The target is a DUF5648 domain-containing protein from Pleurotus, and the sequence shown may represent a single domain of it.

Target sequence: MKFSFGLIASAFLAVQAAALPSSAEVAKNLSRDAAICPTFNFVPALFSAYNSNLTDHYYATSELEMLKIWVKRGYTPILVNARIFEEQKVSTVPLFRLYNKAAQDHYYTIDEVERQEKKNQGYEDKAIVGYVYASPICGSTPWHRMYNTKLQDHYYTPDPNQVKDAVSRGYVWEAIAAYVYMP

Starting 68-residue minibinder: DDELFRAFRRLKKIFAELQKESSDDSKEIEKEIKELMEKFPNASPEEQQKLLEKIIDLIEELEEKNKQ

A model of the two together, with the target as the first chain:
Amino acid sequence: MKFSFGLIASAFLAVQAAALPSSAEVAKNLSRDAAICPTFNFVPALFSAYNSNLTDHYYATSELEMLKIWVKRGYTPILVNARIFEEQKVSTVPLFRLYNKAAQDHYYTIDEVERQEKKNQGYEDKAIVGYVYASPICGSTPWHRMYNTKLQDHYYTPDPNQVKDAVSRGYVWEAIAAYVYMP
Amino acid sequence: DDELFRAFRRLKKIFAELQKESSDDSKEIEKEIKELMEKFPNASPEEQQKLLEKIIDLIEELEEKNKQ
Repeated sequence: MKFSFGLIASAFLAVQAAALPSSAEVAKNLSRDAAICPTFNFVPALFSAYNSNLTDHYYATSELEMLKIWVKRGYTPILVNARIFEEQKVSTVPLFRLYNKAAQDHYYTIDEVERQEKKNQGYEDKAIVGYVYASPICGSTPWHRMYNTKLQDHYYTPDPNQVKDAVSRGYVWEAIAAYVYMP
Repeated sequence: DDELFRAFRRLKKIFAELQKESSDDSKEIEKEIKELMEKFPNASPEEQQKLLEKIIDLIEELEEKNKQ
């Protein structure tokens, strides 16, 4: 009778997939080392834009950089996606940008393992975009990373409604990429 | 195009902020930026695109000088 085994096997596979390390577990280890929060009057904007022809999202703290890529490459509209630091503050880590020309895809990570894995897949380091938290400290909130295999596009947002919208459009949630401030 | 004018207004604001920090040796770049900006409103959309690209390149140069 195949009914009993099929149901049990499905449950075990779901549990095993859910046991994968999360960004929160990585952030927890980093937060033990950095209990002090920066003092700040304001946190700079992290802008986002999208190129529908390339199916690619781009993120930067420089509005001039965003205007340049809009005018020259067609990344539009420029939106405030989050708030992150432009210079390293106490308890923050660099947010790296990588790019894969064959996939026409930008990738963002704080995690050295993820960074090396992407480099092995043909991504190249492009910049440190800014500085963020590795764990939910100092009033920060998750910055979610989603991926669409058909489009070969990574999409990032701190907004849970935008996550739900992206999933409805064929993106799959991958991880909490960093901890940031809301726009 | 409404999007080109939106970019232009943002570039004007960025330029104005950079002028507050500029030194005397930046005056030629600032003059060139102003001259290109004066041409923008009456230019064709294709010329507006080219003007924005050149204005952006000059503003980047001004920003680099301010970091010295």

The site comprises the target's helical residues Glu63, Leu64, Leu67, Lys68, Trp70, Val71 and Lys72, with Thr76 and Ile78 in loop regions. Binder helix 1 faces Glu63, Leu64, Leu67 and Trp70, while helix 3 faces Leu64, Lys68, Val71 and Lys72. All structures and binding effects described here come from computational models, not from experiments. Each mutant carries one binder substitution and is compared with the template, the best design so far, initially the starting sequence.

Asp57 to Gln, in helix 3, is predicted to impair binding. Aspartate forms a salt bridge with target Lys72, whereas neutral glutamine makes no steady target contact. Binder Arg10 gains packing against target Glu63, but this apparently does not offset the lost charge pair.

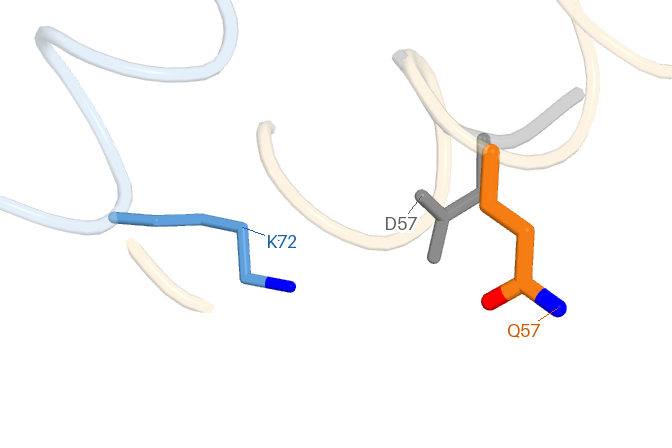
Asp57 to Gln near target Lys72, with the old side chain in gray, the new one in orange and target residues in blue. Here and below, any dashes link polar atoms that lie close in one sampled model; the description keeps to bonds found in a majority of the models.

Ile56 to Trp, also in helix 3, is predicted to impair binding severely. Isoleucine rests against target Lys68 and Val71; with tryptophan, the binder cannot be placed reliably. The indole ring is probably too bulky for this space.

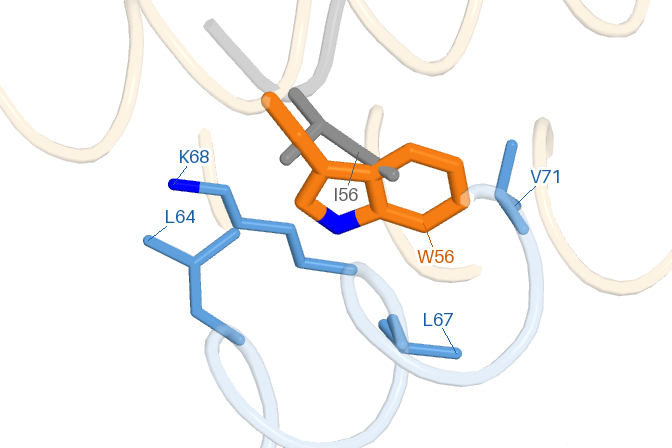
Ile56 to Trp, with target Leu64, Leu67, Lys68 and Val71.

A large impairment of binding is predicted for Leu52 to Gln in helix 3. Both side chains touch target Val71, but a polar amide is likely a poor partner for that nonpolar surface. The salt bridge from binder Arg10 to target Glu63 also disappears.

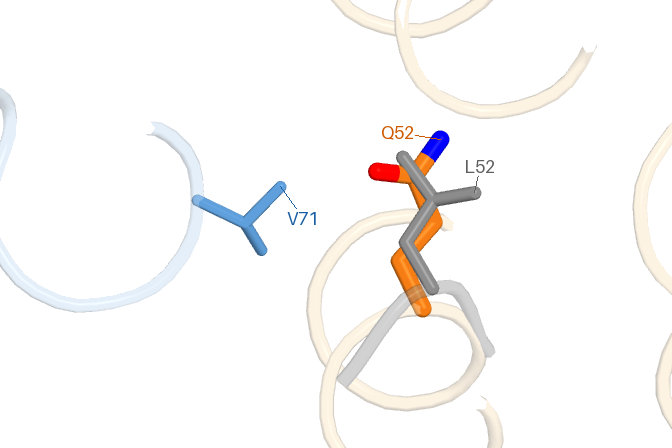
Leu52 to Gln beside target Val71.

In helix 1, Ala7 to Phe is predicted to impair binding greatly. Alanine touches only target Trp70, while phenylalanine also reaches Leu67 and Ile78, and binder Glu3 gains a hydrogen bond to Trp70. These added contacts do not explain the result, although the rigid ring may crowd the interface.

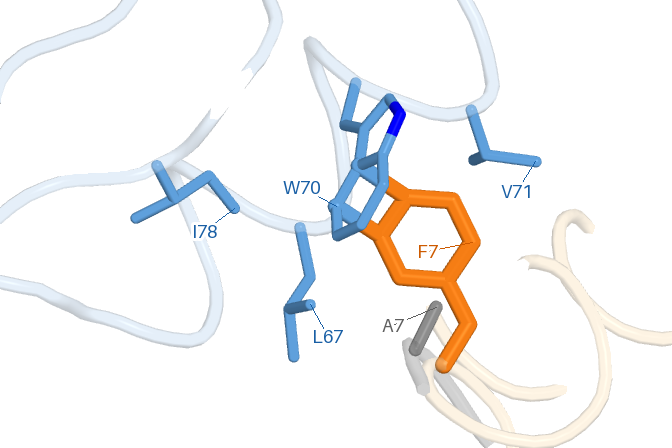
Ala7 to Phe, with target Leu67, Trp70, Val71 and Ile78.

Ile59 to Met, in helix 3, leaves predicted binding essentially unchanged. Both residues pack against target Leu64, suggesting that a flexible nonpolar chain serves about as well as a branched one.

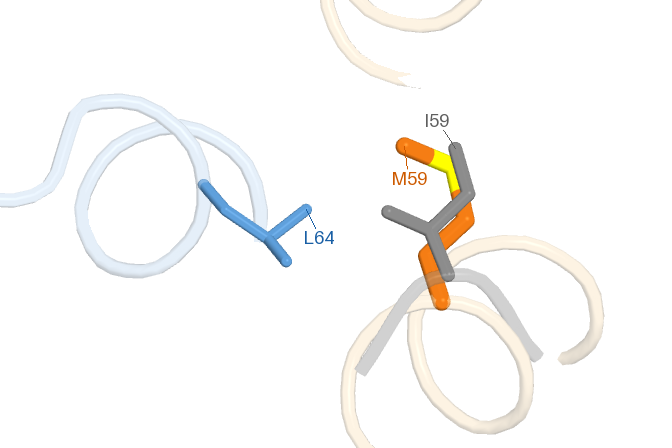
Ile59 to Met beside target Leu64.

Changing Arg10 to Tyr in helix 1 is predicted to impair binding. Arginine pairs with target Glu63 and lies against Leu67. Tyrosine keeps the Leu67 contact and reaches target Trp70, as does binder Arg6. The salt bridge is lost with nothing to replace it, which may outweigh the new packing.

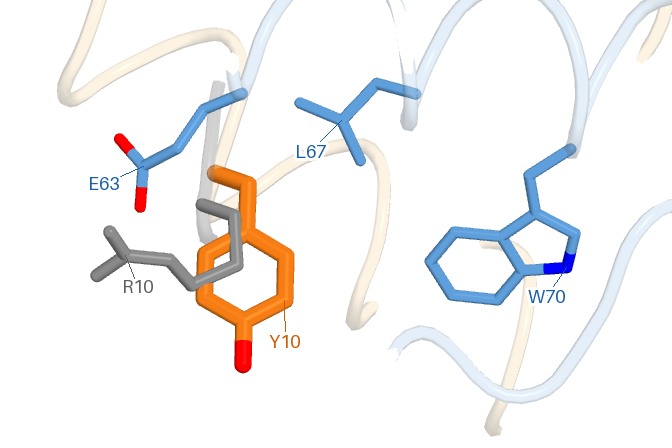
Arg10 to Tyr, with target Glu63, Leu67 and Trp70.

Phe8 to Tyr, in helix 1, has no appreciable effect on predicted binding. Neither ring contacts the target steadily, so the added hydroxyl has no evident role at the interface.

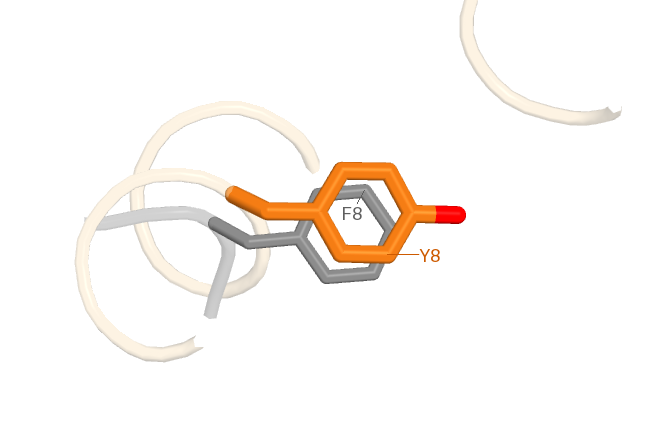
Phe8 to Tyr, with no target residue near enough to show.

Ile56 to Val is predicted to improve binding. The shorter side chain keeps contact with target Lys68 but no longer touches Val71. At target Leu64, packing by binder Glu60 gives way to packing by the binder's own Glu63. Together with the tryptophan result, this suggests a tight space where less bulk lets helix 3 settle more favorably. This mutant becomes the template.

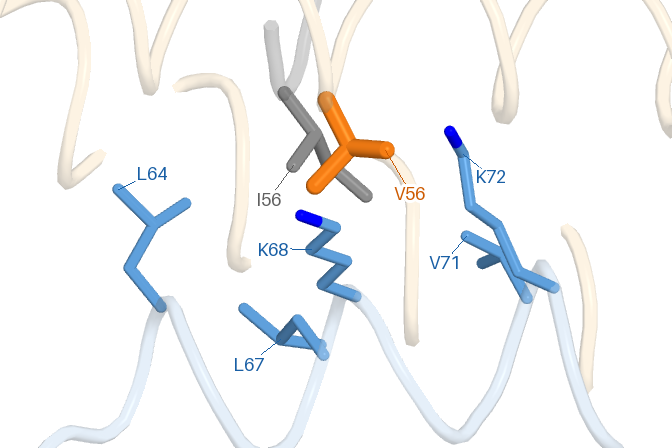
Ile56 to Val, with target Leu64, Leu67, Lys68, Val71 and Lys72.

With Arg10 to Phe, predicted binding stays about level. Phenylalanine preserves the template's packing against target Glu63 and Leu67 and adds Trp70, which also gains a hydrogen bond from binder Glu3 and packing from binder Arg6. Arginine's salt bridge is lost, but binder Lys13 now pairs with target Glu63. That replacement may explain why phenylalanine is tolerated where tyrosine is not, though the two are tested on different templates.

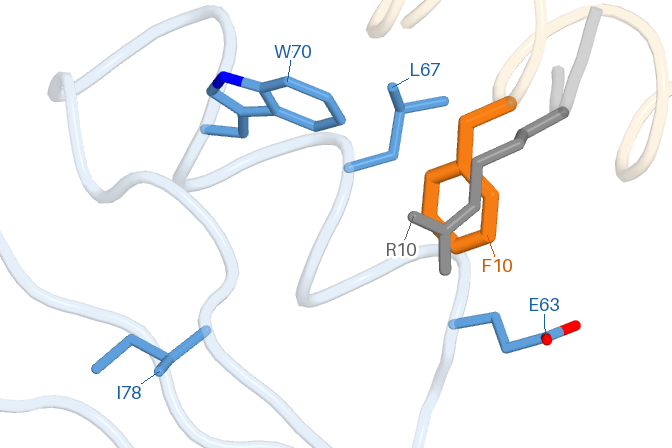
Arg10 to Phe, with target Glu63, Leu67, Trp70 and Ile78.

Arg10 to Ala is predicted to impair binding. Alanine still touches target Leu67 but loses both the packing and the salt bridge with target Glu63. As with tyrosine, no other binder residue takes over the charge pair, which probably contributes to the decline.

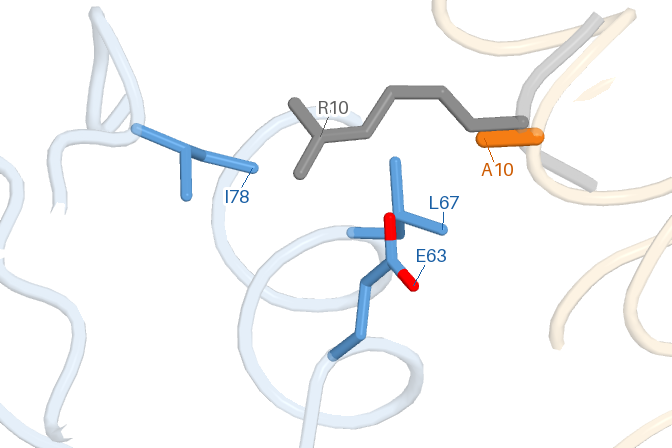
Arg10 to Ala, with target Glu63, Leu67 and Ile78.

Little change in binding is predicted for Glu60 to Val in helix 3. Glutamate lies along target Lys68 and forms a salt bridge with it, whereas valine packs against target Leu64. The nonpolar contact appears to compensate for the ionic one.

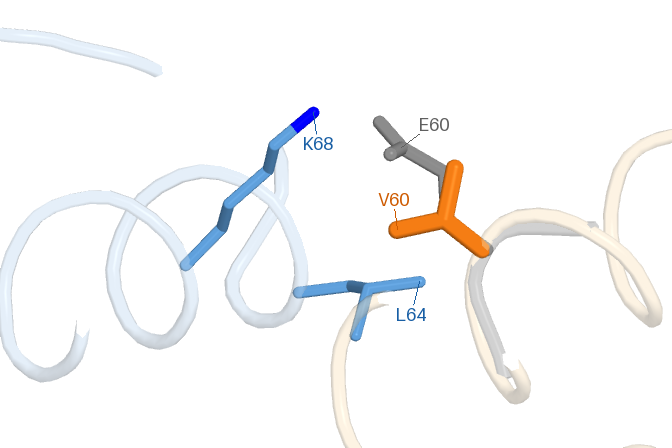
Glu60 to Val, with target Leu64 and Lys68.

Replacing Ala7 with Ile is predicted to improve binding. Isoleucine retains the contact with target Trp70 and extends to Val71, while binder Glu3 gains a hydrogen bond to Trp70. Since that bond also appears with phenylalanine, the likelier advantage is an aliphatic shape that fills the space without crowding it. The template now carries both Ile7 and Val56.

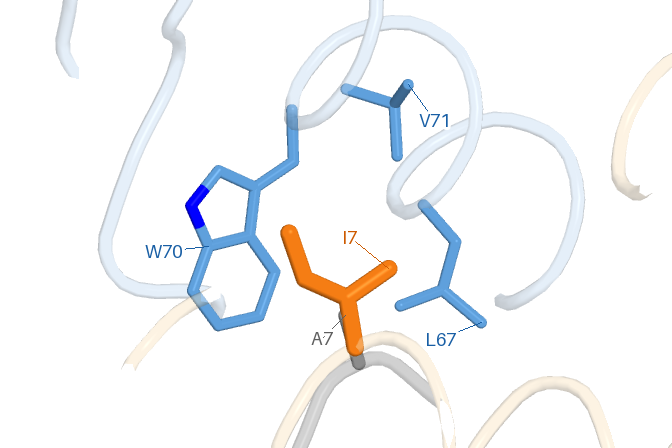
Ala7 to Ile, with target Leu67, Trp70 and Val71.

Ile59 to Val is predicted to be roughly neutral for binding. Valine, like isoleucine and methionine, reaches target Leu64, so this contact seems to accept nonpolar side chains of several sizes.

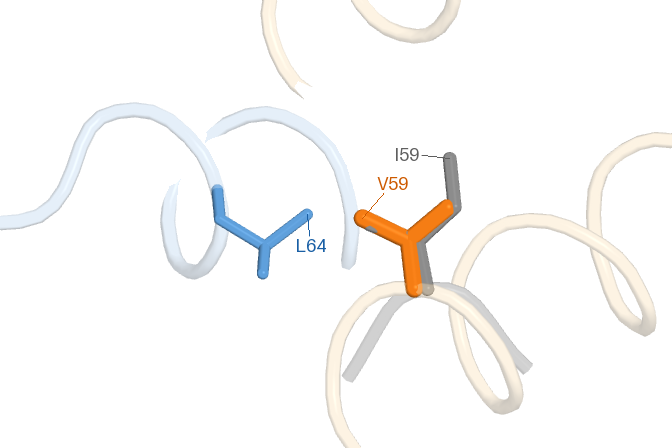
Ile59 to Val beside target Leu64.

In helix 3, Gln49 to Phe is predicted to impair binding. Glutamine hydrogen-bonds to the backbone of target Val71. Phenylalanine packs against target Trp70 and Val71 but cannot make that bond, which appears to be worth more than the added nonpolar contact.

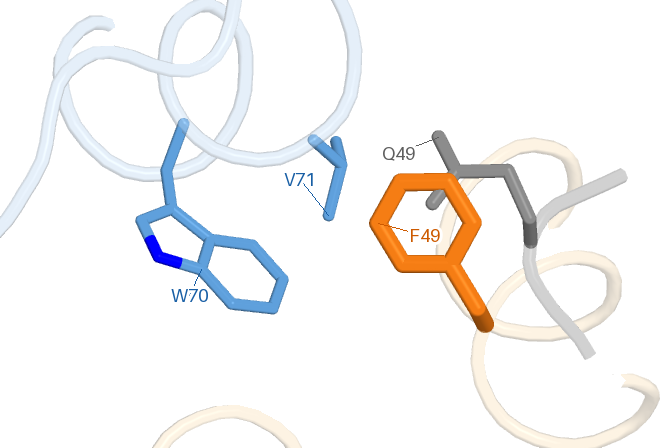
Gln49 to Phe, with target Trp70 and Val71.

For Ile7 to Ser, the prediction is sharply impaired binding. Serine still touches target Trp70 but loses Val71, and the hydrogen bond from binder Glu3 to Trp70 disappears. A small polar side chain probably leaves this hydrophobic space underfilled.

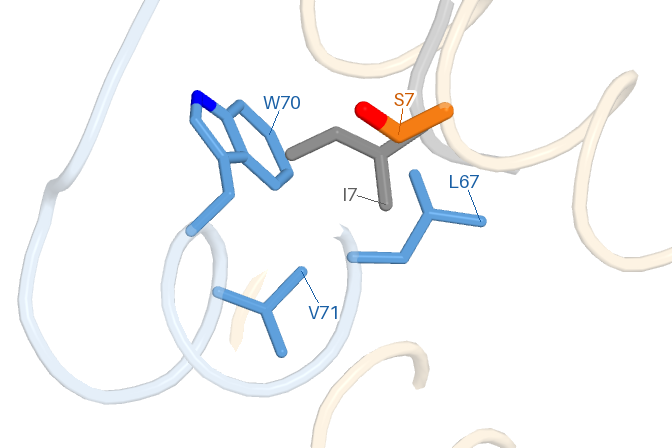
Ile7 to Ser, with target Leu67, Trp70 and Val71.

Glu3 to Arg, in helix 1, makes little difference to predicted binding. Arginine keeps the packing against target Trp70 but not the hydrogen bond. Binder Arg6 gains contact with Trp70, and binder Glu63 loses contact with target Leu64. Neither the hydrogen bond nor the negative charge at position 3 seems essential.

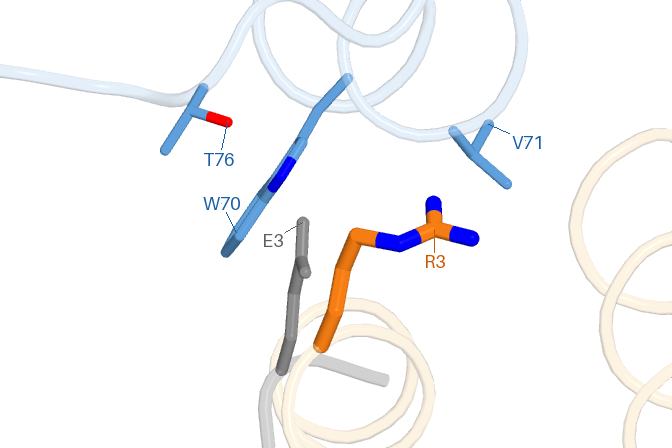
Glu3 to Arg, with target Trp70, Val71 and Thr76.

Lys39 to Glu, in helix 2, leaves predicted binding much as it is. Neither side chain has a steady target contact, consistent with the charge reversal lying away from the interface.

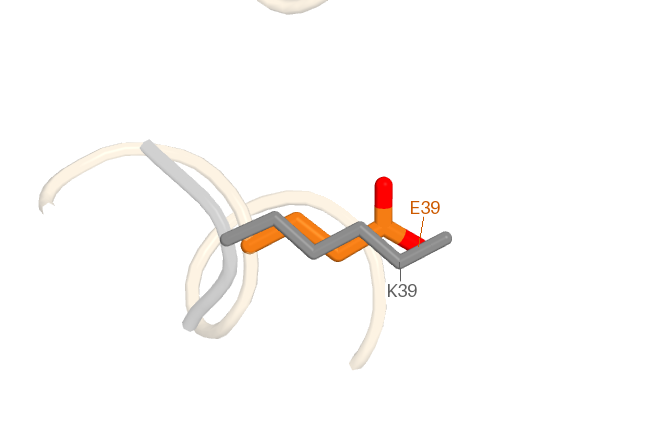
Lys39 to Glu, with no target residue within drawing range.

Glu60 to Lys is predicted to impair binding. Lysine gives up glutamate's packing and salt bridge with target Lys68 and touches Leu64 instead. Valine makes the same exchange without penalty, so the likely cause is the positive charge near Lys68, or poorer nonpolar packing against Leu64.

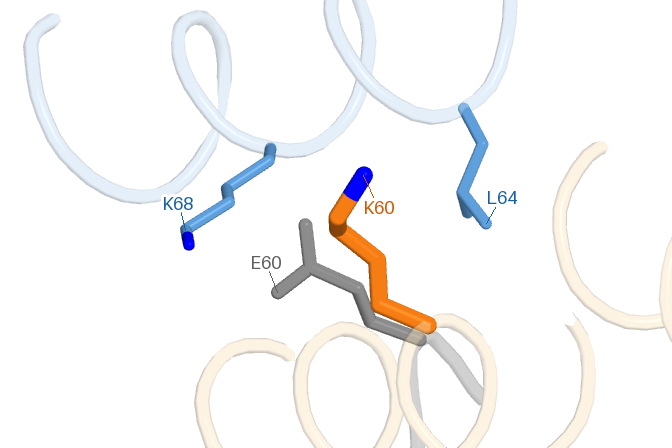
Glu60 to Lys, with target Leu64 and Lys68.

The best design combines Ala7 to Ile with Ile56 to Val. Its interface is modelled with confidence, and it is predicted to improve binding over the starting sequence.

Final sequence: DDELFRIFRRLKKIFAELQKESSDDSKEIEKEIKELMEKFPNASPEEQQKLLEKIVDLIEELEEKNKQ

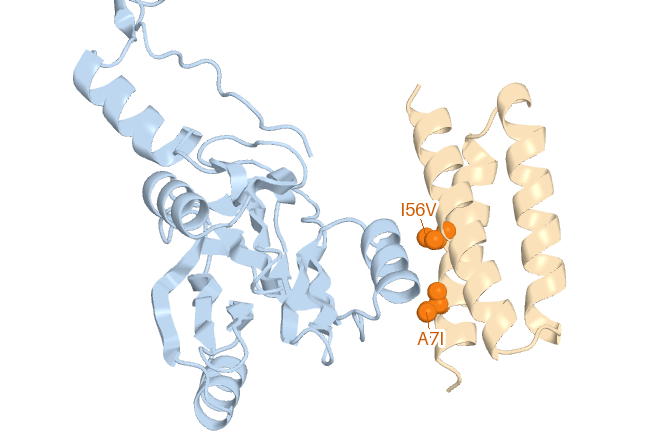
The whole final complex, with the target in pale blue, the binder in pale orange and the substituted side chains, Ile7 and Val56, as orange spheres.

For this target, the predictions favor closely sized aliphatic side chains at the center of the interface: isoleucine at binder position 7 against target Trp70 and Val71, valine at 56 against Lys68, and leucine at 52 against Val71. Position 59 accepts isoleucine, methionine or valine against Leu64. Binder Leu11, Ile14 and Glu53 also pack against the site but are untested.

Around this center, the predictions favor a hydrogen-bonding glutamine at binder position 49 for the target Val71 backbone, aspartate at 57 for target Lys72, and a positive partner for target Glu63, supplied by Arg10 or, when position 10 is phenylalanine, by Lys13. Position 60 takes either glutamate for target Lys68 or valine for Leu64, and positions 3, 8 and 39 tolerate the substitutions tried. The models disfavor aromatic bulk at 7 or 56, polar side chains at 7 or 52, lysine at 60, and removal of a salt bridge without a compensating interaction.